How can an antibody grip a surface where acidic and basic side chains lie among exposed loop backbone and small hydrophobic patches? Polar groups that lose their water need new partners, while nonpolar ones need a close fit. This site on the bacterial co-chaperonin GroES makes both demands.

Target sequence: MMADKLNVTPLHDRVIVKPAPAEEKTSSGLIIPDTAKEKPQRGTVVAAGPGKKDEPVTVKEGDTVLYGKYAGTEIQIDGNDYLIMRESDILAIV

Starting antibody Fv: VH: QVQLQQPGTELVNPGASLKMSCKTSGYTSIRSEIHWVKQTPGQGLEWIGAIDLKSGDISYSQKFKGKATLTTDTSSSTAYMQLSSLTSEDSAVYYCARPQSADQTYWGQGTSVTVSS VL: QIVLTQSPSSLAVSVGEKVTLSCKSSQSLFDSLEQKNYLAWYQQKSGRSPKLLLHWASERASGVPDRFTGSGSGTDFTLTISSVKAEDLAVYYCQQFYDDLWTFGGGTKLEIK

Computed backbone of the complex, before any changes:
């Protein structure tokens, strides 16, 4: 079995997301003036915590998710940039 | 640690243009927007616009369209704002700011611009 | 298009008093998809850059003392300082980014008697 894996396991309901490349997010020349609402961002779940006893995390590695522009905290792992966030910061699986 | 470096003071003549810089630390991050804010002495904060250091995407406040021009030099991690046709009403402190997360926005120390006669 | 109206424009209080500052938006800042209000509060001391106090209307930024609390949703927001200290002398701004641009309120100047 060969699986690419991140050598970090999030705790509880934390999820690590790799943001989609900038060119996939750009559809026009303007980012901010989208009707006073921030456009959701897209990314791939690269690691997910186990959740809590009665509240397991439902997103899983490989899922493509939408999240808010300011969701999560930037972390760097092995020279690569990721976001770590709570599952509740994820708006949808797409 | 992220820092935003701005020149401290600029004294300029009416009618001239001024291009000021906002140099970020050399760390490339997921959130790379630089926002510009005007503050006149004793007055409130006014948003001018924003530019994304990676994509070059730009947005402007309606009030500052035609007055301000935002550009970037990605190789040096520097954002620029040019103010055109300067008048005494342009005398202000100009900040750049970099939102990193909901919890954290970094601000430059501000460039104090004085338009003299 | 979004206008933020802060009140009062200034006030003076004694150390230890409770302070309540108002910020009213001409349009709702609540995003039902994210379940968050796009409202921040800033503190600016004379000669200094603005400092983020609260984000998402009520969540304190790192290092901000718990005497600073935020409340409200939609169009009406409040910053409360439960027991004012001398170092709280500053101008306080609310800020939104739910519109297609950042908007700042006019500020409330807090003075210590």
């Amino acid at each position: 079995m060969m699986a690419d894996k991140l050598n970090v396991t999030p705790l509880h309901d934390r999820v690590i997301v790799k943001p989609a490349p900038a060119e996939e997010k750009t559809s026009s020349g303007l980012i901010i003036p989208d009707t006073a609402k921030e456009k959701p961002q897209r990314g791939t779940v690269v690691a997910a915590g186990p959740g809590k006893k009665d509240e397991p995390v439902t997103v899983k590695e490989g899922d493509t998710v939408l999240y808010g522009k300011y969701a999560g905290t930037e972390i760097q792992i092995d020279g690569n940039d990721y976001l770590i966030m709570r599952e509740s910061d994820i708006l949808a699986i797409v | 640690q992220v820092q935003l470096q701005q020149p401290g003071t600029e004294l300029v003549n009416p009618g001239a243009s001024l291009k000021m810089s906002c140099k970020t630390s050399g760390y490339t991050s997921i959130r790379s927007e630089i926002h510009w804010v005007k503050q006149t002495p004793g007055q409130g904060l006014e948003w001018i616009g924003a530019i994304d250091l990676k994509s070059g995407d730009i947005s402007y406040s309606q009030k500052f369209k035609g007055k301000a021009t935002l550009t970037t030099d990605t190789s040096s991690s520097t954002a620029y704002m040019q103010l055109s046709s300067l008048t005494s009403e342009d005398s202000a402190v100009y900040y750049c700011a970099r939102p990193q997360s909901a919890d954290q926005t970094y601000w430059g120390q501000g460039t104090s611009v004085t338009v003299s006669s | 298009q979004i206008v933020l109206t802060q009140s009062p424009s200034s006030l003076a209080v004694s150390v230890g008093e409770k302070v309540t500052l108002s910020c009213k938006s001409s349009q709702s800042l609540f995003d039902s998809l994210e379940q968050k209000n796009y409202l921040a509060w800033y503190q600016q001391k004379s000669g200094r850059s603005p400092k983020l106090l609260l984000h998402w209307a009520s969540e304190r930024a790192s290092g901000v003392p718990d005497r600073f609390t935020g409340s409200g949703s939609g169009t009406d927001f409040t910053l409360t300082i439960s027991s004012v200290k001398a170092e709280d002398l500053a101008v306080y701004y609310c800020q939104q980014f739910y519109d297609d641009l950042w908007t700042f309120g006019g500020g409330t100047k807090l003075e210590i008697k």

Every structure and outcome here is a computed prediction, with no measured affinity behind it. Antibody residues are marked HC (heavy chain) or LC (light chain), and unmarked residues belong to GroES. Numbering runs sequentially along each chain.

Problem: What does HC Ser29→Lys do in CDR-H1?

Solution: It scores level with the starting design, which stays. Serine only grazes Glu74 and Asp81. Lysine rests against Asp81 and hydrogen-bonds to Glu74 through its backbone, but forms no salt bridge.

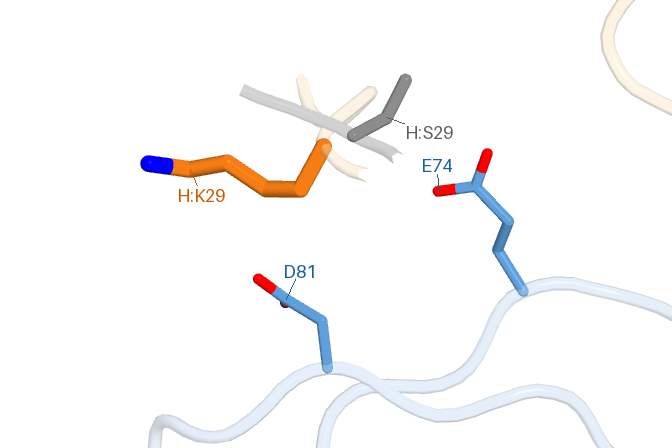
HC Ser29→Lys, with the old side chain gray, the new one orange, and target Glu74 and Asp81 blue. In every panel, a dashed line is a polar contact in that particular model; some don't hold up in repeat predictions, and the text doesn't count them.

Problem: How does HC Thr28→Leu/HC Ser29→Lys/LC Tyr38→Phe/LC Asp100→Thr fare?

Solution: It scores above the start, and all four mutations carry forward. The pose shifts, and LC Thr100 in CDR-L3 hydrogen-bonds to Glu38, where aspartate had no lasting partner. LC residue 38 moves from Glu38 to Lys37, while HC Leu28 merely brushes Glu74. Removing an acid near Glu38 plausibly helps, but no single mutation can take the credit.

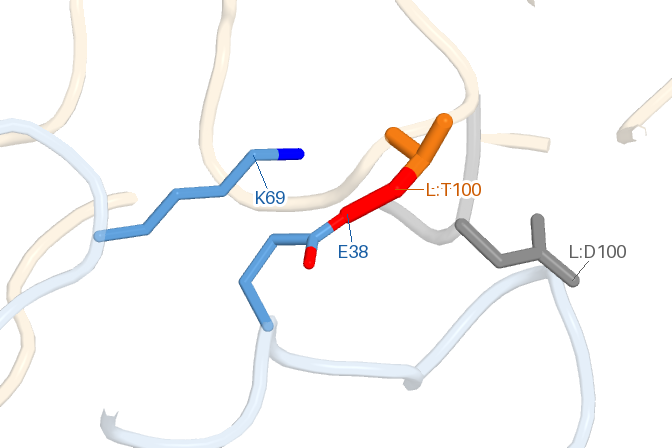
LC Asp100→Thr beside Glu38 and Lys69, with the old binder laid onto the new pose.

Problem: Does HC Leu53→Ala matter in CDR-H2?

Solution: The design roughly ties the best so far and is dropped. Neither side chain holds a contact with GroES, although some contacts rearrange elsewhere.

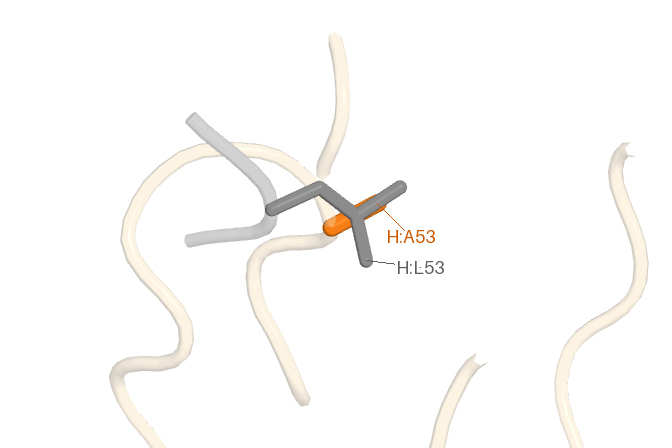
HC Leu53→Ala, with no target residue close enough to draw.

Problem: What follows from HC Ser101→Gly/LC Leu33→Asp/LC Phe38→Trp/LC Tyr98→Gly?

Solution: This scores far below the best design so far. In a shifted pose, LC Gly98 loses tyrosine's contact with Lys37 and its backbone bond to Glu38. LC Trp38 turns to Tyr70, and LC Asp33 sets a charge against hydrophobic Leu91. The salt bridge from LC Glu34 to Lys37 also goes. Any of these could contribute.

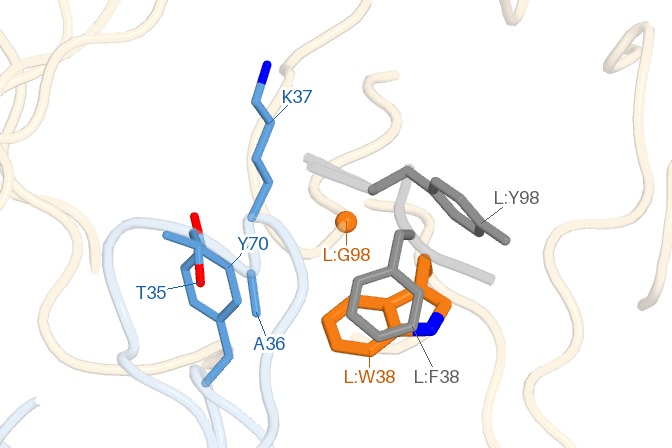
LC Tyr98→Gly/LC Phe38→Trp with Thr35, Ala36, Lys37 and Tyr70.

Problem: What about HC Leu53→Ala/HC Ser101→Met?

Solution: The pair scores below the best design so far. Methionine in CDR-H3 reaches Gly72, Thr73, Glu74 and Leu83, where serine hardly met the target. However, the pose moves, and HC Ile30 loses its Tyr82 contact and backbone bond to Glu74.

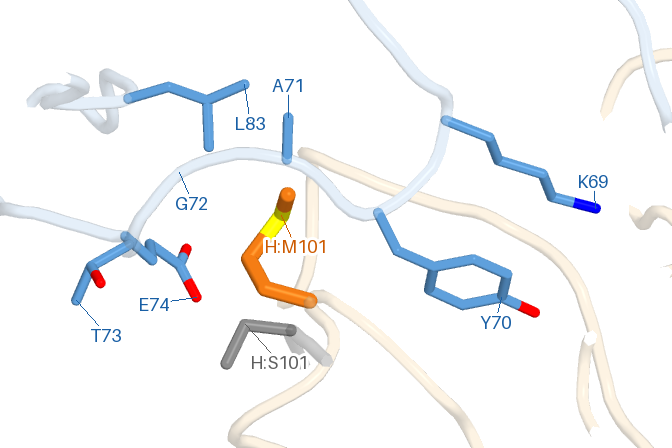
HC Ser101→Met beside Lys69 through Glu74, and Leu83.

Problem: How do two arginines, HC Tyr27→Arg/HC Gln100→Arg, compare?

Solution: They score about even with the best design so far and are not kept. HC Arg27 trades a hydrogen bond with Gln76 for one with Gly79's backbone and a salt bridge to Asp81. HC Arg100 pairs with Glu74. The cost of desolvating these charges may cancel their attraction.

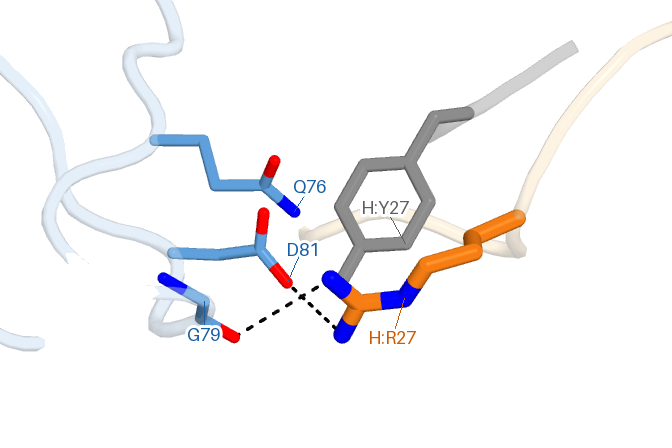
HC Tyr27→Arg with Gln76, Gly79 and Asp81.

Problem: Where does HC Ile30→Thr/LC Phe38→Leu/LC Asp99→Glu/LC Thr100→Ile land?

Solution: Below the best design so far. HC Ile30 sits among Pro19, Glu74, Asp81, Tyr82 and Leu83, and the smaller threonine no longer reaches Leu83. LC Ile100 gains loop contacts but gives up hydrogen bonding to Glu38, and the pose shifts. The new contacts apparently fail to repay the losses.

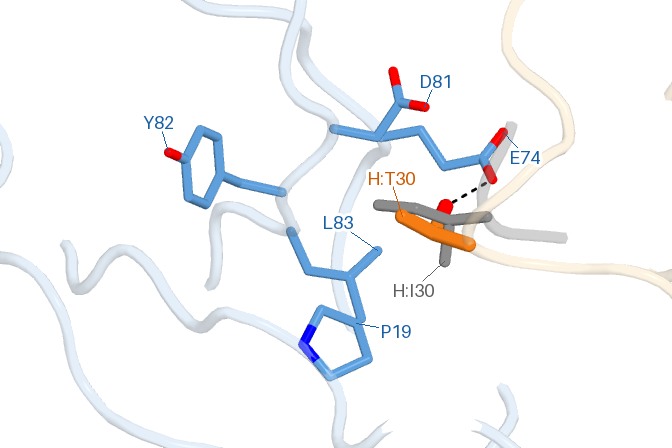
HC Ile30→Thr among Pro19, Glu74, Asp81, Tyr82 and Leu83.

Problem: What happens with HC Arg31→Tyr/HC Ala102→Phe/LC Glu34→Leu/LC Thr100→Lys?

Solution: It scores far below the best design so far, and its pose is too uncertain to interpret. Beforehand, HC Arg31 bonds to the backbone of Lys69, Ala71 and Gly72, HC Ala102 to that of Tyr70, LC Glu34 to Lys37, and LC Thr100 to Glu38. All these polar links are put at risk together.

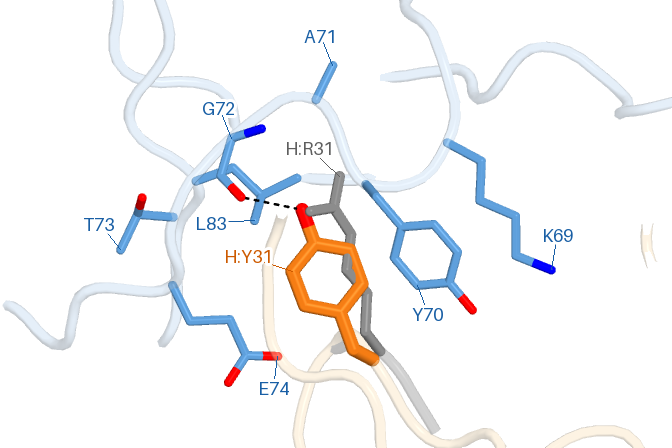
HC Arg31→Tyr with Lys69 through Glu74, and Leu83.

Problem: What does HC Ser101→Met do alone?

Solution: It scores below the best design so far. Methionine lies against Gly72, Thr73 and Glu74, while HC Gln100 loses its packing against Glu74. Both designs with this methionine fall short, suggesting that bulk here disturbs neighbouring contacts.

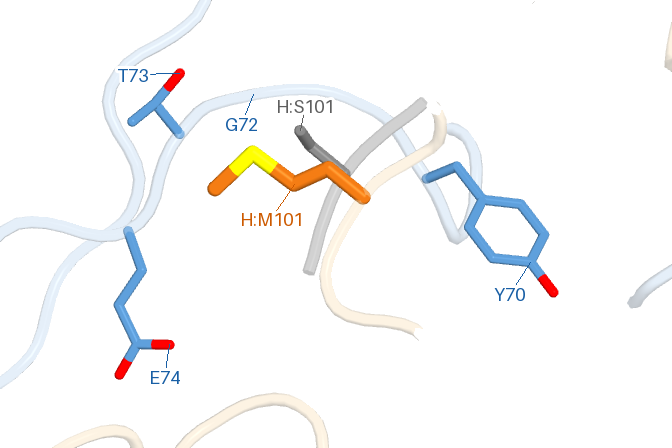
HC Ser101→Met near Tyr70, Gly72, Thr73 and Glu74.

Problem: What comes of reversing a CDR-H2 charge with HC Asp57→Lys?

Solution: The score is essentially unchanged, so aspartate stays. It has no regular partner, and lysine only skims Glu38, while LC Thr100 loses its backbone bond to that residue.

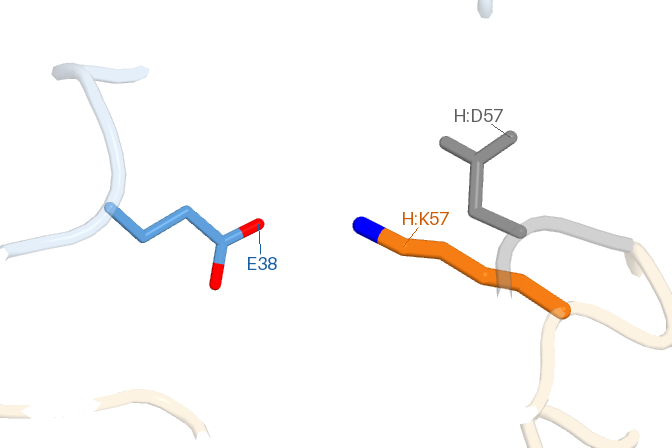
HC Asp57→Lys near Glu38.

Problem: How does HC Ile30→Arg/HC Ser101→Trp fare?

Solution: It falls far below the best design so far. No reliable pose emerges, so the cause is conjecture: arginine brings charge to isoleucine's partly hydrophobic seat, and tryptophan adds bulk where methionine was already unfavorable.

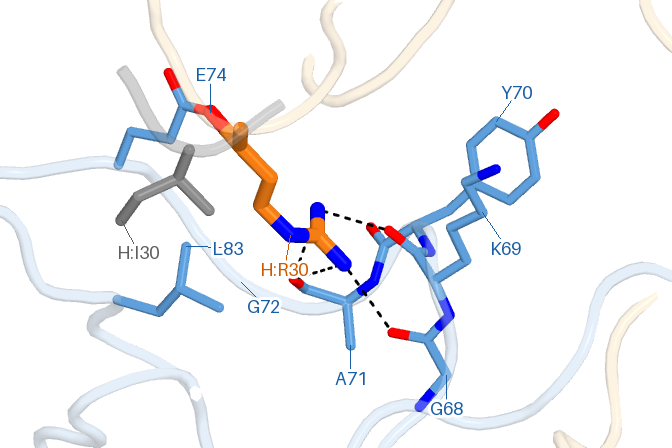
HC Ile30→Arg with Gly68 through Gly72, Glu74 and Leu83.

Problem: What is the effect of HC Tyr27→Phe/LC Leu101→Phe?

Solution: The pair scores above the best design so far and is carried forward. Neither phenylalanine makes a lasting target contact in this model, and tyrosine's hydrogen bond to Gln76 disappears. HC Leu28, however, now settles against Glu74, Ile75 and Gln76. The benefit may be indirect, and neither mutation is tested alone.

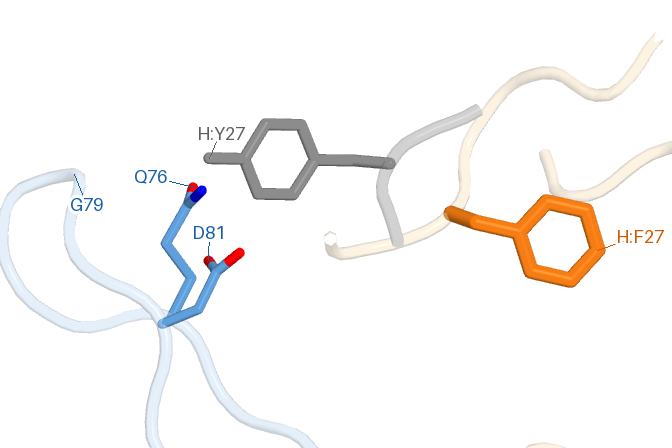
HC Tyr27→Phe with Gln76, Gly79 and Asp81.

Problem: What about HC Ile30→Leu/HC Ser55→Gly/HC Pro99→Lys/LC Glu34→Leu?

Solution: This design scores far below the best so far. HC Leu30 keeps isoleucine's neighbours, and HC Lys99 still meets Tyr70. LC Leu34 retains Leu91 but forfeits the salt bridge to Lys37, and backbone bonds to Asp81 and Glu38 vanish elsewhere. These contacts only partly explain so large a drop.

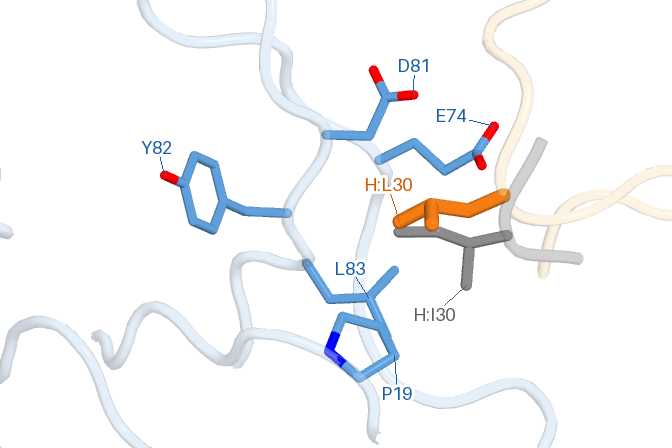
HC Ile30→Leu among Pro19, Glu74, Asp81, Tyr82 and Leu83.

Problem: What does exchanging an acid for an amide, LC Asp99→Asn, do in CDR-L3?

Solution: It scores above the best design so far and is kept. Aspartate only brushes the loop from Thr35 to Glu38, whereas asparagine hydrogen-bonds to the backbone of Asp34 and Ala36. An amide can donate to backbone carbonyls as a carboxylate cannot, which probably explains the gain. LC Gln1, LC Ile2 and LC Gln27 also engage this loop.

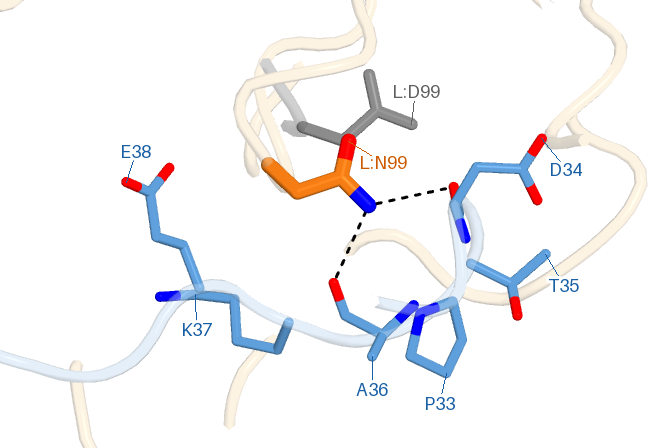
LC Asp99→Asn beside Pro33 through Glu38.

Problem: How does HC Arg31→Lys/LC Glu34→Val compare?

Solution: It comes in below the best design so far. Lysine keeps the bonds to Ala71 and Gly72 but loses Lys69, Tyr70 and Leu83. Valine touches Leu91 yet cannot pair with Lys37. Either loss could be responsible.

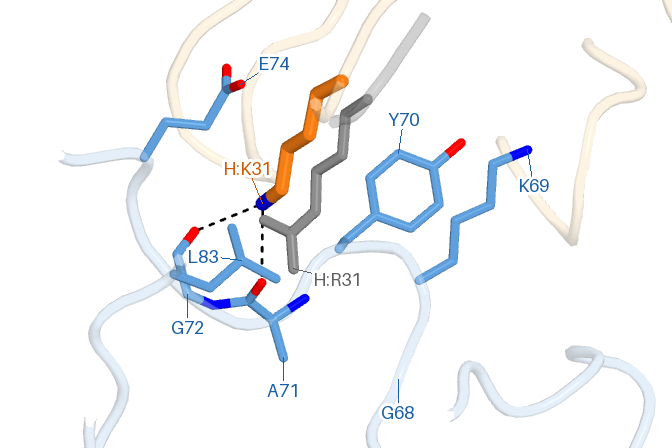
HC Arg31→Lys with Gly68 through Gly72, Glu74 and Leu83.

Problem: What does HC Arg31→Glu do by itself?

Solution: It scores far below the best design so far. Of arginine's contacts, only the backbone bond to Glu74 survives. Glutamate cannot donate hydrogen bonds to the loop's carbonyls and brings negative charge near Glu74, both likely reasons for the fall.

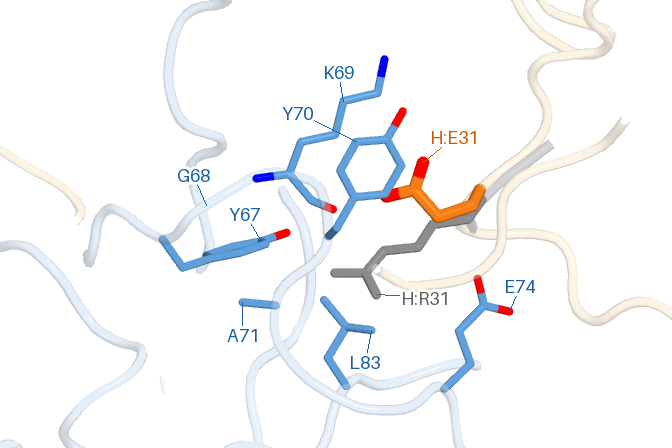
HC Arg31→Glu with Tyr67 through Ala71, Glu74 and Leu83.

The best design overall carries HC Tyr27→Phe/HC Thr28→Leu/HC Ser29→Lys and LC Tyr38→Phe/LC Asp99→Asn/LC Asp100→Thr/LC Leu101→Phe. It scores far above the start, and its interface is predicted with confidence.

Final sequence: VH: QVQLQQPGTELVNPGASLKMSCKTSGFLKIRSEIHWVKQTPGQGLEWIGAIDLKSGDISYSQKFKGKATLTTDTSSSTAYMQLSSLTSEDSAVYYCARPQSADQTYWGQGTSVTVSS VL: QIVLTQSPSSLAVSVGEKVTLSCKSSQSLFDSLEQKNFLAWYQQKSGRSPKLLLHWASERASGVPDRFTGSGSGTDFTLTISSVKAEDLAVYYCQQFYNTFWTFGGGTKLEIK

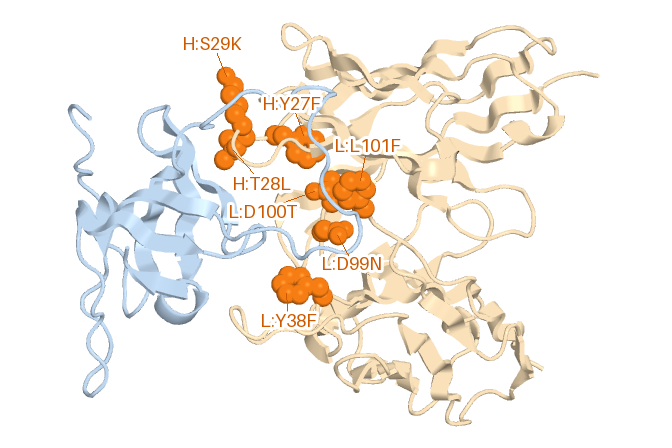
The final complex, with GroES pale blue, the antibody pale orange, and side chains that differ from the start as orange spheres.

The predictions favor a heavy chain anchored by HC Arg31, donating hydrogen bonds to the backbone of Lys69, Ala71 and Gly72. Beside it, they favor hydrophobic HC Leu28 and HC Ile30 against the target's strands, and a small serine at HC position 101.

On the light chain, they favor neutral hydrogen-bond donors, LC Asn99 and LC Thr100, facing the loop from Asp34 to Glu38. Aromatic LC Tyr98 lies along that loop, LC Leu33 covers Leu91, and LC Glu34 pairs with Lys37. The evidence is clearest for HC Arg31, HC Ser101 and LC Asn99, because single mutations isolate them.

The predictions disfavor an acid at HC position 31 or LC position 99, bulk at HC position 101 and, less certainly, replacing HC Ile30 or LC Glu34. Extra positive charges near the target's acids bring no predicted gain on their own.